Side-chain changes in an antibody Fv against an HPr domain-containing protein

The target is an HPr domain-containing protein from Leptotrichiaceae: MKSIKLKIKNEQGLHARPSTKFVNFTENFNGDISVIANGERVDGKNIMGLMLLSLGLGDEFVVEANSITGNEKDEIDILSKLKNLVEVLKFNE

The starting Fv, numbered sequentially along each chain: VH: QVQLVQSGAEVKKPGASVKVSCKASGYTFIDAVIHWVRQAPGQGLEWVGWINTDLGLIFYAQKFRGRVTMTRDTSISTAYMELSRLRSDDTAVYYCARSDIYEHHRPFDYWGRGTLVTVSS VL: QAVLTQPPSVSGAPGQRVTISCTGSSSNKGSLYRVHWYQQLPGTAPKLLIYGNNYRPSGVPDRFSGSKSGTSASLAITGLQAEDEADYYCQSLDYSLIAFVFGGGTQLTVL

Co-folded model of the target and the binder:
Amino acid sequence: MKSIKLKIKNEQGLHARPSTKFVNFTENFNGDISVIANGERVDGKNIMGLMLLSLGLGDEFVVEANSITGNEKDEIDILSKLKNLVEVLKFNE
Amino acid sequence: QVQLVQSGAEVKKPGASVKVSCKASGYTFIDAVIHWVRQAPGQGLEWVGWINTDLGLIFYAQKFRGRVTMTRDTSISTAYMELSRLRSDDTAVYYCARSDIYEHHRPFDYWGRGTLVTVSS
Amino acid sequence: QAVLTQPPSVSGAPGQRVTISCTGSSSNKGSLYRVHWYQQLPGTAPKLLIYGNNYRPSGVPDRFSGSKSGTSASLAITGLQAEDEADYYCQSLDYSLIAFVFGGGTQLTVL
């Protein structure tokens, strides 16, 4: 299991369209993706759960990737892609 | 200038269904989520569920799953809540309310005036 | 399922300060992060009063304020006026159930 801490960089935060873009990366990951924020854990493949975290600009959250086969390369790869989406591309917003 | 205009009061028999409408104006309909909240006579507020009007994503409170359906028609800026297999304890005022997607705190910032649904035999 | 506990009633005289508490009693995963407060005047729809613990929407008098500490939130009303006589509801999100939860409501009486 691998984890990364990310920060929201887009002004409008984690609303429905960014949450959909996040799940586009996570839905086919062979394992569990969890998002932890505000002391809560939500399924990183669940658009509604992500939206309800209500994360805004500057808010931090943790992503955990746990491959069903224990493949650390796959865990690092998905977290790297999510970091790029969230912090570099800013959800393309 | 934001308004949520709800359909009129309804009287239903147990076992029937009711469909309440909520027409939005004064903002871009897909820029907000629509919530449904009910209030039985002399009772508090109870969240029923919500719909994201852009993508049509829905989430229902556990108590209502299997009996509630939420839809929207973006061409007329209108959200709907349908509750089936009505019981006398479904008698309540049903409110629609919105949450602006640009406000990350997501409060229910505007409310309809409510629709009284009375379920009696 | 998460429960938000409010006192059933509070009262105060004109000009006094009153507070209304809202306490989380949910499972170990329930917490109060973004508490909203709504005012419901008799026979009317609820109206947003305070959001995100302590933000006041335009048009809400500054004698209304919100605060949060741990699993408890508070609405304070200073300079109490007769028009403040209403029901007050807190609201938070239960992340474990992915559900919005209202407190049971507090009836404010102005003596």
């Amino acid at each position: 299991m691998k984890s990364i801490k990310l920060k929201i960089k887009n002004e409008q935060g984690l609303h429905a369209r960014p949450s959909t873009k996040f799940v586009n990366f996570t839905e086919n990951f062979n394992g569990d993706i969890s998002v932890i924020a505000n002391g809560e854990r939500v399924d990183g493949k669940n658009i509604m759960g992500l939206m309800l975290l209500s994360l805004g600009l500057g808010d931090e959250f943790v992503v955990e990737a746990n491959s069903i086969t224990g493949n650390e390369k796959d865990e690092i790869d998905i977290l790297s892609k999510l970091k790029n989406l969230v912090e570099v591309l800013k959800f393309n917003e | 200038q934001v308004q949520l205009v709800q359909s009129g009061a309804e009287v239903k028999k147990p076992g029937a269904s009711v469909k309440v409408s909520c027409k939005a104006s004064g903002y871009t309909f897909i820029d907000a989520v629509i919530h449904w909240v009910r209030q039985a006579p002399g009772q508090g507020l109870e969240w029923v569920g919500w719909i994201n009007t852009d993508l049509g994503l829905i989430f229902y409170a556990q108590k209502f799953r299997g009996r509630v359906t939420m839809t929207r028609d973006t061409s007329i800026s209108t959200a709907y809540m349908e509750l089936s297999r009505l019981r006398s304890d479904d008698t309540a005022v049903y409110y629609c309310a919105r949450s602006d997607i640009y406000e990350h705190h997501r409060p229910f910032d505007y409310w309809g005036r409510g629709t009284l649904v009375t379920v009696s035999s | 399922q998460a429960v938000l506990t409010q006192p059933p009633s509070v009262s105060g005289a004109p000009g006094q300060r009153v507070t209304i508490s809202c306490t989380g009693s949910s499972s170990n995963k329930g917490s109060l992060y973004r508490v909203h407060w709504y005012q419901q005047l008799p026979g009317t729809a609820p109206k947003l009063l305070i959001y995100g613990n302590n933000y006041r929407p335009s048009g809400v008098p500054d004698r209304f304020s919100g605060s949060k500490s741990g699993t408890s939130a508070s609405l304070a009303i200073t300079g109490l006026q007769a028009e403040d006589e209403a029901d007050y509801y807190c609201q938070s999100l239960d992340y474990s159930l992915i559900a919005f939860v209202f407190g049971g409501g507090t009836q404010l009486t102005v003596l």

Nothing here is measured: every structure and every effect on binding is a model's prediction.

1. How does heavy-chain Tyr102Leu affect the thermodynamic favourability of binding? Prediction: it is essentially unaffected, and the starting design remains the incumbent, the best so far. In CDR-H3, leucine rests against the target's Gln12 just as tyrosine does, which suggests that this contact needs no aromatic ring.

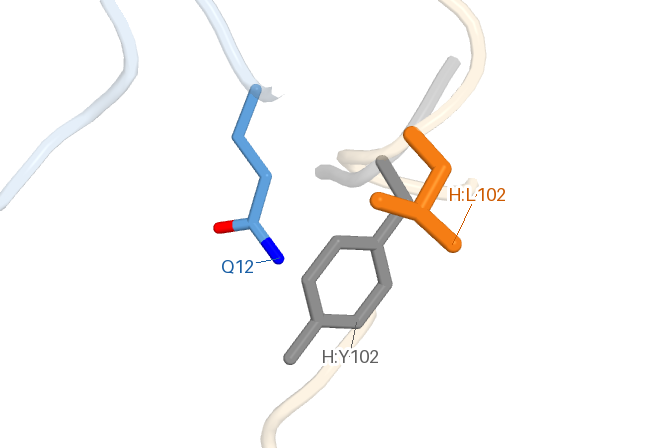
Heavy-chain Tyr102Leu beside target Gln12, with the old side chain gray, the new one orange and the target blue. These views use one predicted model apiece and draw its polar contacts as dashes; only those that persist from model to model count as bonds in the text.

2. Which binds more strongly, the light-chain Tyr95Phe mutant or the incumbent? Prediction: the mutant, by far, and it becomes the incumbent. This CDR-L3 ring gives up a hydrogen bond to the target's Leu53 backbone, but stays against Glu40, Leu52 and Leu53 and adds Val42. The largely nonpolar patch may prefer a ring with no hydroxyl to bury. Elsewhere, heavy-chain Arg106 gains contact with target Ser54, and light-chain Tyr33 with target Glu40.

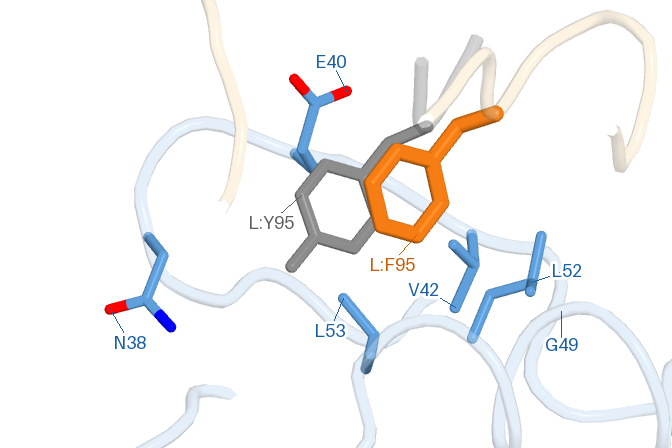
Light-chain Tyr95Phe among target Glu40, Val42, Leu52 and Leu53.

3. Does light-chain Arg34Thr reduce affinity for the target? Prediction: yes, sharply. The CDR-L1 arginine lies against the target's Ser54 and hydrogen-bonds to the backbone of Leu53 and Ser54. Threonine makes no lasting contact, probably because it is too short to reach.

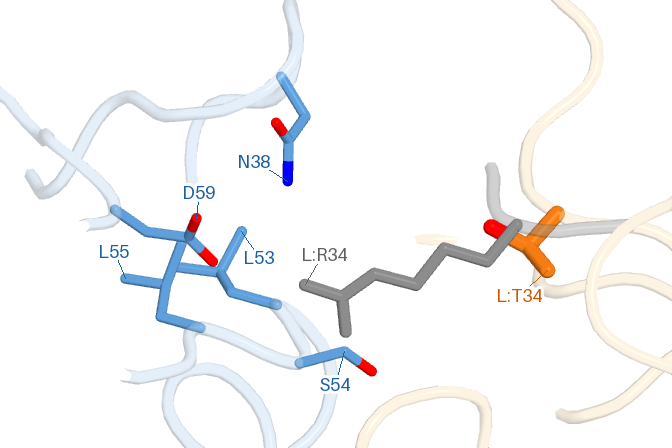
Light-chain Arg34Thr near target Leu53, Ser54 and Asp59.

4. What happens to the favourability of binding with light-chain Tyr33His/Arg34Ser? Prediction: it falls steeply. Tyr33, also in CDR-L1, contacts the target's Asn38, Glu40 and Leu53, hydrogen-bonding to Asn38 and the Leu53 backbone. Histidine touches and hydrogen-bonds to Glu40 alone, while serine keeps none of arginine's contacts. CDR-H3 contacts shift too, so the loss cannot be pinned on one change.

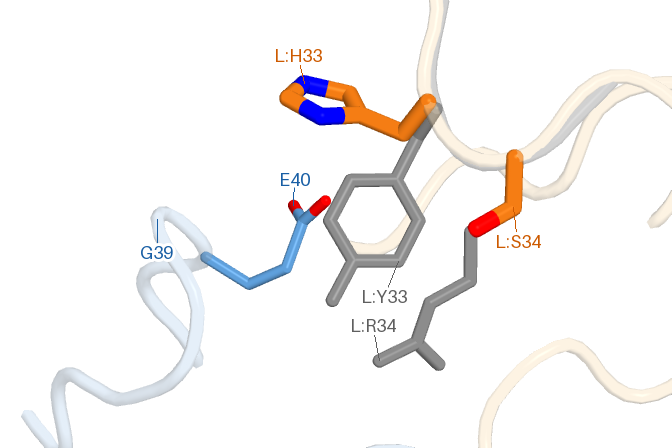
Light-chain Tyr33His/Arg34Ser near target Gly39 and Glu40, with the old binder overlaid on the new pose.

5. Rank heavy-chain Leu55Gln against the incumbent: which binds more strongly? Prediction: the incumbent. The CDR-H2 leucine sits against Ala16 and Arg17 on a target helix, whereas glutamine only grazes them and Thr20. A polar amide seems a poor substitute for that nonpolar packing.

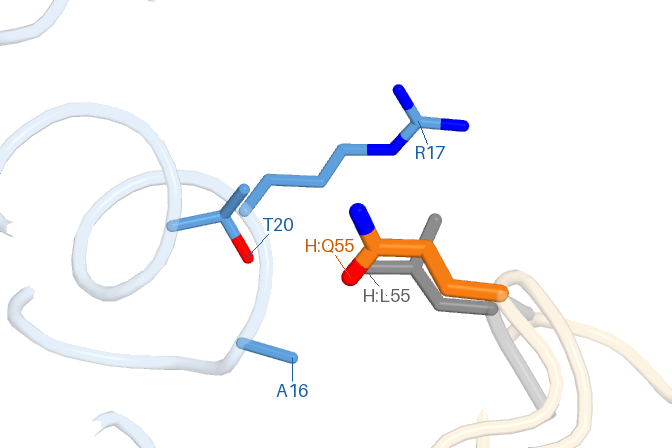
Heavy-chain Leu55Gln beside target Ala16, Arg17 and Thr20.

6. Does light-chain Tyr33Glu/Phe95Leu lower affinity? Prediction: yes, greatly. Glutamate loses tyrosine's contacts and puts a negative charge near the target's Glu40, while leucine keeps the phenylalanine's partners except target Leu53. Repulsion and thinner packing may both contribute, and a new salt bridge from light-chain Arg34 to target Glu40 does not rescue the mutant.

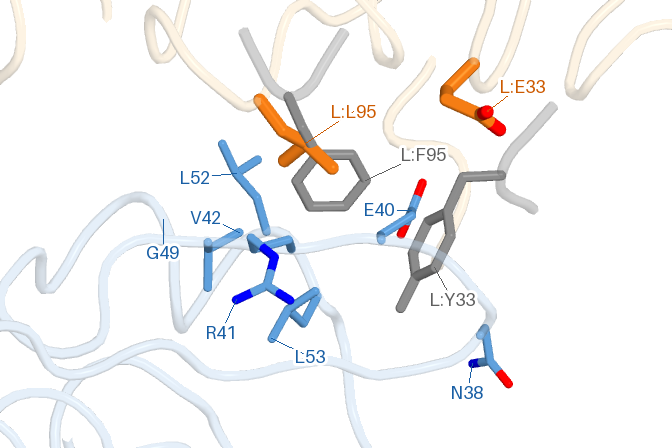
Light-chain Tyr33Glu/Phe95Leu among target Asn38, Glu40, Val42, Leu52 and Leu53.

7. How does the favourability of binding respond to light-chain Phe95His? Prediction: it drops a long way. The mutant has no reliable modelled pose, so its contacts cannot explain why. Plausibly, a smaller, polar ring suits the target's Val42, Leu52 and Leu53 less well than phenylalanine does.

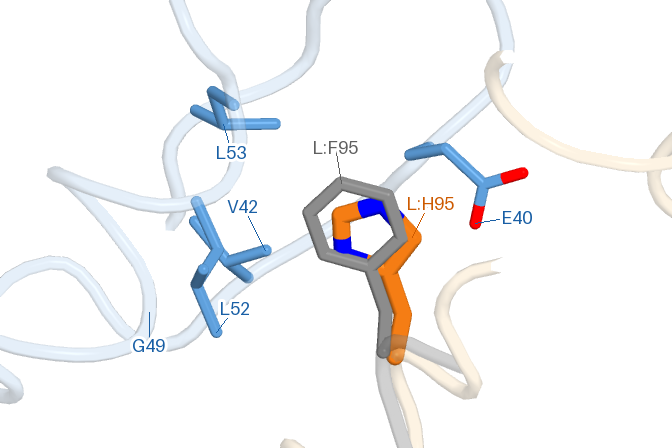
Light-chain Phe95His with target Val42, Leu52 and Leu53.

8. Which holds the target more tightly, light-chain Tyr33Phe/Arg34Leu or the incumbent? Prediction: the incumbent, by a wide margin. Phenylalanine preserves the packing against the target's Asn38, Glu40 and Leu53, but leucine merely brushes Ser54, and both positions lose their hydrogen bonds. Nonpolar contact alone appears insufficient for this pair, though the two costs cannot be separated.

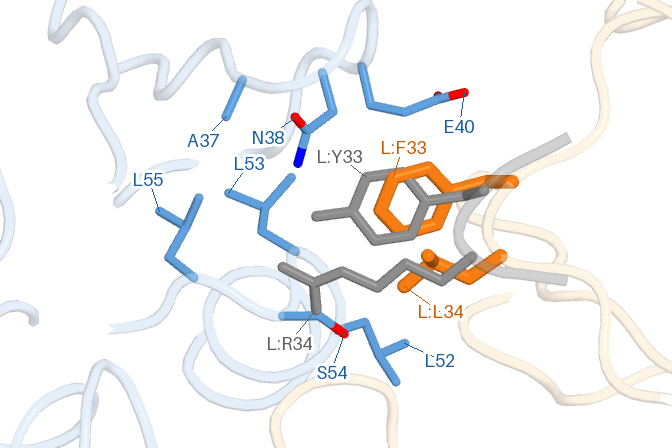
Light-chain Tyr33Phe/Arg34Leu near target Asn38, Glu40, Leu53 and Ser54.

9. Does the combination heavy-chain Leu57Trp/light-chain Arg34Gly reduce affinity? Prediction: yes, severely. In the incumbent, Leu57 of CDR-H2 touches target Met48, and Arg34 holds the target backbone. The mutant cannot be placed with confidence, so its contacts are unknown. Losing arginine could suffice, as in mutant 3, which leaves tryptophan's effect open.

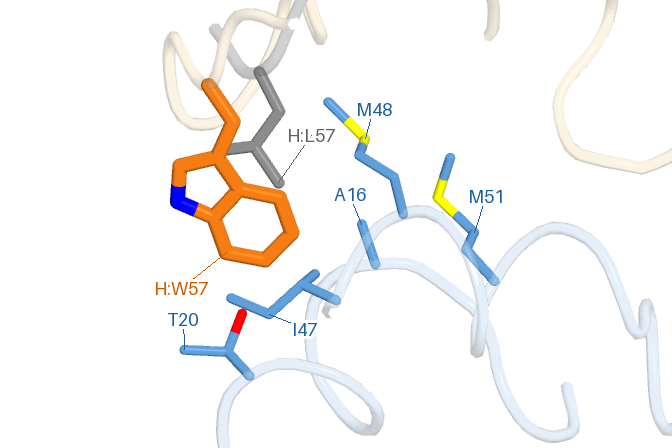
Heavy-chain Leu57Trp with target Ile47, Met48 and Met51.

10. What does heavy-chain Leu55Phe do to the favourability of binding? Prediction: it goes down markedly. Phenylalanine meets the target's Ala16 and Arg17 as leucine does, so the contacts do not explain the loss. The broad, rigid ring may simply fit less comfortably against the helix.

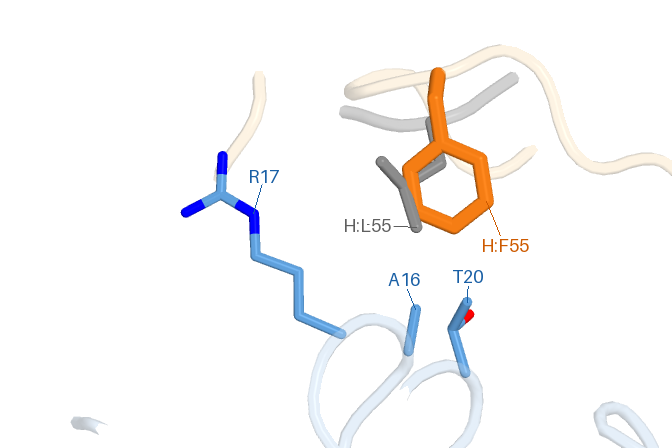
Heavy-chain Leu55Phe beside target Ala16, Arg17 and Thr20.

11. Set light-chain Tyr33Ile against the incumbent: which is the stronger binder? Prediction: the incumbent, by far. Isoleucine retains target Glu40 but loses the packing and hydrogen bonds at Asn38 and Leu53. Next door, light-chain Arg34 trades its backbone bond at target Ser54 for one at Leu52. Tyrosine's reach and hydroxyl probably both matter.

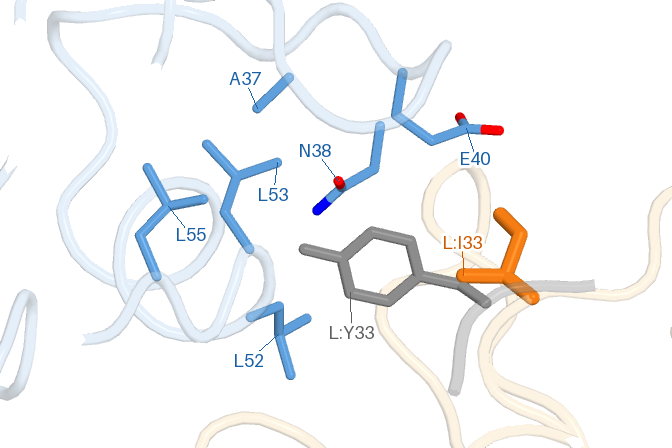
Light-chain Tyr33Ile near target Asn38, Glu40 and Leu53.

12. Does heavy-chain Ile58Thr/light-chain Tyr33Pro cost affinity? Prediction: yes, it does. Either residue at position 58, in CDR-H2, only skims target Met48. Proline scarcely reaches target Glu40, and light-chain Arg34 loses its bonds to the target backbone, making proline the likelier cause. The contacts do not explain why the penalty is milder than with isoleucine at position 33.

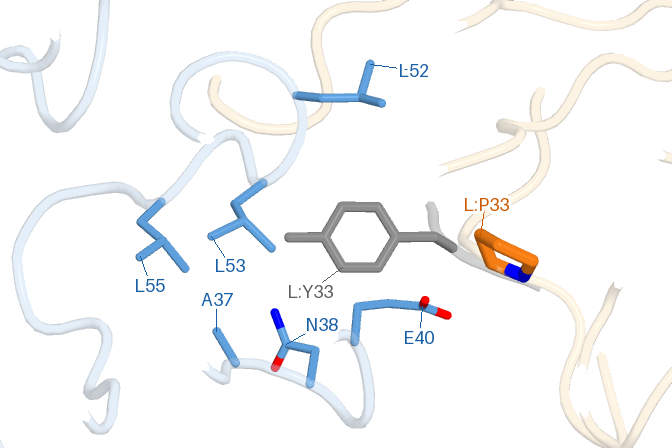
Light-chain Tyr33Pro near target Asn38, Glu40 and Leu53.

13. How is the favourability of binding affected by heavy-chain Val33Asp/light-chain Ile98Glu? Prediction: it goes up, and both changes enter the incumbent. In CDR-L3, isoleucine's contact with target Leu52 gives way to a glutamate that hydrogen-bonds to Asn46 and lies along Met48. In CDR-H1, aspartate grazes target Met51, where valine has no steady contact. Pairing a carboxylate with the Asn46 amide is a plausible gain, but neither change is tested alone.

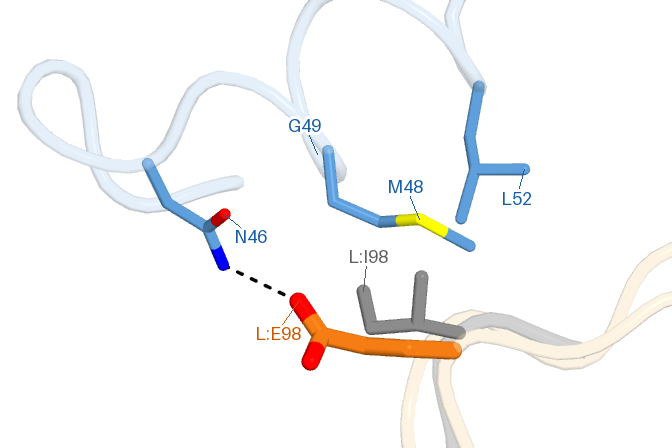
Light-chain Ile98Glu among target Asn46, Met48, Gly49 and Leu52.

14. Which binds more strongly, heavy-chain Phe59Tyr or the incumbent? Prediction: neither; they look equivalent, and phenylalanine stays. This CDR-H2 ring keeps target Met48 and loses Met51, while heavy-chain Ile101 regains target His15. The added hydroxyl finds no hydrogen-bond partner on the target.

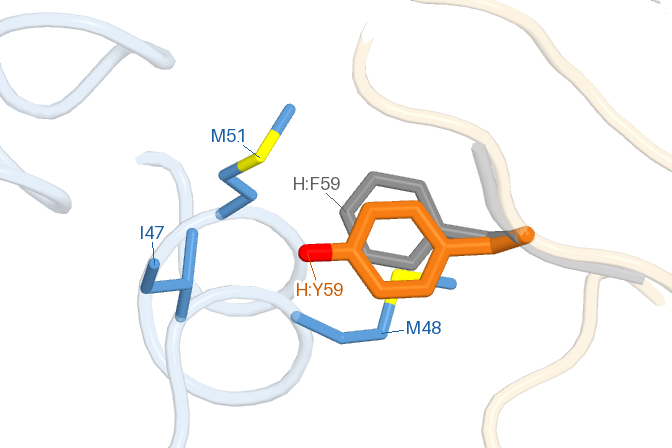
Heavy-chain Phe59Tyr beside target Ile47, Met48 and Met51.

15. Does light-chain Leu93Val reduce affinity? Prediction: no, it raises it, and valine joins the incumbent. Both side chains touch target Leu52 from CDR-L3, and the new contacts arise elsewhere: heavy-chain Ile101 and Arg106 meet target His15, and light-chain Arg34 forms a salt bridge with target Asp59. The smaller residue may let the surrounding loops settle closer.

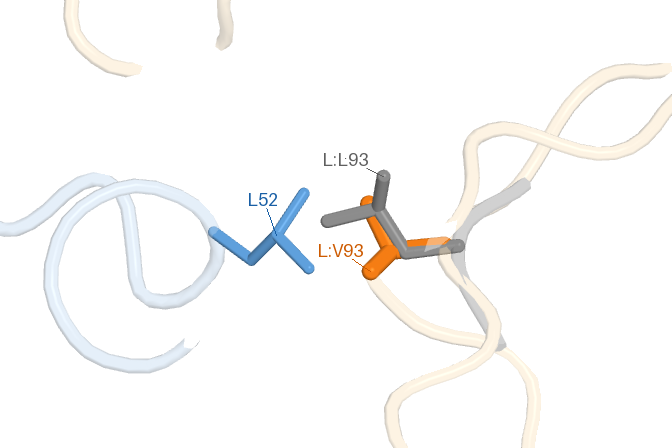
Light-chain Leu93Val against target Leu52.

16. How does heavy-chain Asp54Thr/Leu55Ile alter the favourability of binding? Prediction: hardly at all, so the incumbent stands. Threonine forfeits the CDR-H2 salt bridge to target Arg17, while isoleucine maintains the packing against Ala16 and Arg17. Either the bridge is worth little or something offsets it, perhaps heavy-chain Leu57's new contact with target Ala16.

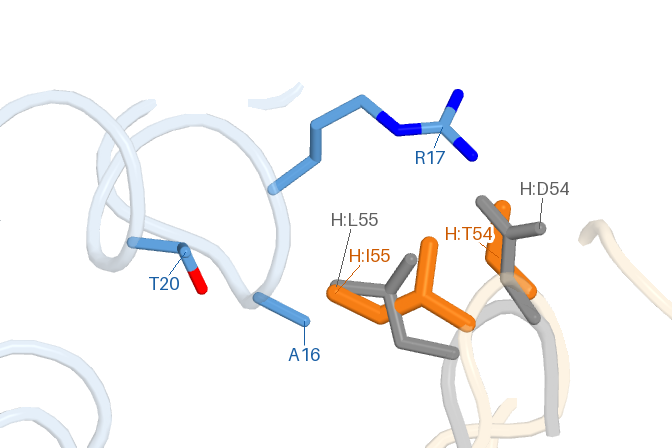
Heavy-chain Asp54Thr/Leu55Ile beside target Ala16, Arg17 and Thr20.

17. Rank light-chain Asn28His against the incumbent: which binds more tightly? Prediction: they look about level, and asparagine is kept. This CDR-L1 residue only brushes target Glu40, and histidine makes no stable contact, so little seems at stake locally. Heavy-chain His104 and Arg106 lose hydrogen bonds to target Ser54 without evident cost.

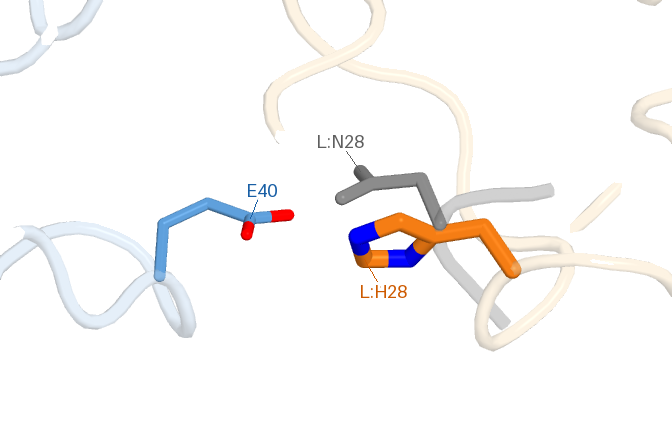
Light-chain Asn28His near target Glu40.

18. With light-chain Val93 now in place, does heavy-chain Phe59Tyr reduce affinity? Prediction: no, it leaves it about as it is, and the incumbent remains. Again the ring keeps target Met48 and gives up Met51. Heavy-chain Trp50 also loses target Leu52, and heavy-chain Arg106 its bond to target Ser54. The hydroxyl appears tolerated but unhelpful in both backgrounds.

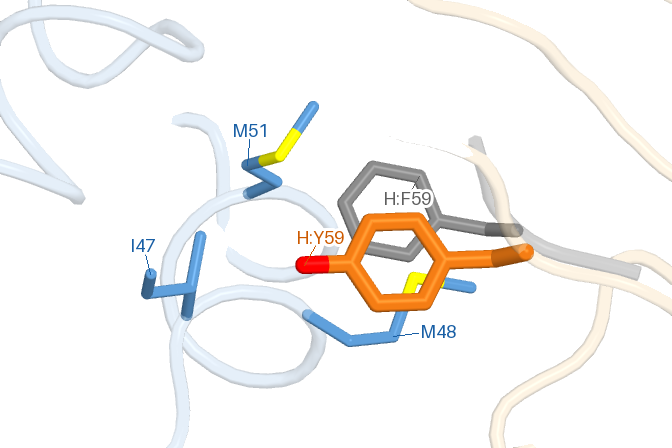
Heavy-chain Phe59Tyr with target Ile47, Met48 and Met51.

The best design overall carries heavy-chain Val33Asp and light-chain Leu93Val/Tyr95Phe/Ile98Glu. Its interface is modelled with confidence, and it is predicted to bind far better than the start.

Its sequence: VH: QVQLVQSGAEVKKPGASVKVSCKASGYTFIDADIHWVRQAPGQGLEWVGWINTDLGLIFYAQKFRGRVTMTRDTSISTAYMELSRLRSDDTAVYYCARSDIYEHHRPFDYWGRGTLVTVSS VL: QAVLTQPPSVSGAPGQRVTISCTGSSSNKGSLYRVHWYQQLPGTAPKLLIYGNNYRPSGVPDRFSGSKSGTSASLAITGLQAEDEADYYCQSVDFSLEAFVFGGGTQLTVL

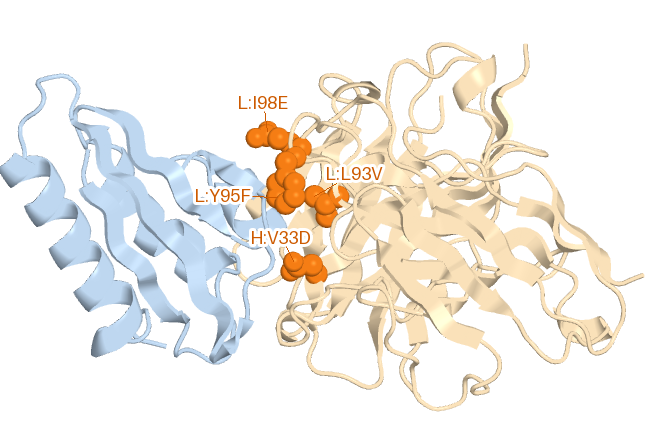
The final complex, with the target pale blue, the binder pale orange and side chains that differ from the start as orange spheres.

What, then, does this target want from a binder? The predictions favour nonpolar cover for the helix bearing its Met48, Met51, Leu52 and Leu53, supplied by heavy-chain Trp50 and Phe59 and light-chain Val93, Phe95 and Phe100. On the light chain, phenylalanine at 95 is strongly preferred to tyrosine or histidine, and valine at 93 is preferred to leucine.

Beside that patch, they favour long hydrogen-bonding side chains: light-chain Tyr33 and Arg34, which between them reach the target's Asn38, Asp59 and the backbone of Leu53 and Ser54. Heavy-chain position 55 does best with a medium-sized aliphatic residue against target Ala16 and Arg17. Heavy-chain Asp33 and light-chain Glu98 are favoured as a pair, hydrogen-bonding in the final model to target His15 and Asn46 respectively.

Heavy-chain positions 59 and 102 and light-chain position 28 allow some latitude. The predictions argue against shortening light-chain Tyr33 or Arg34, stripping that pair of its polar groups, placing a negative charge beside target Glu40, or putting glutamine or phenylalanine at heavy-chain position 55.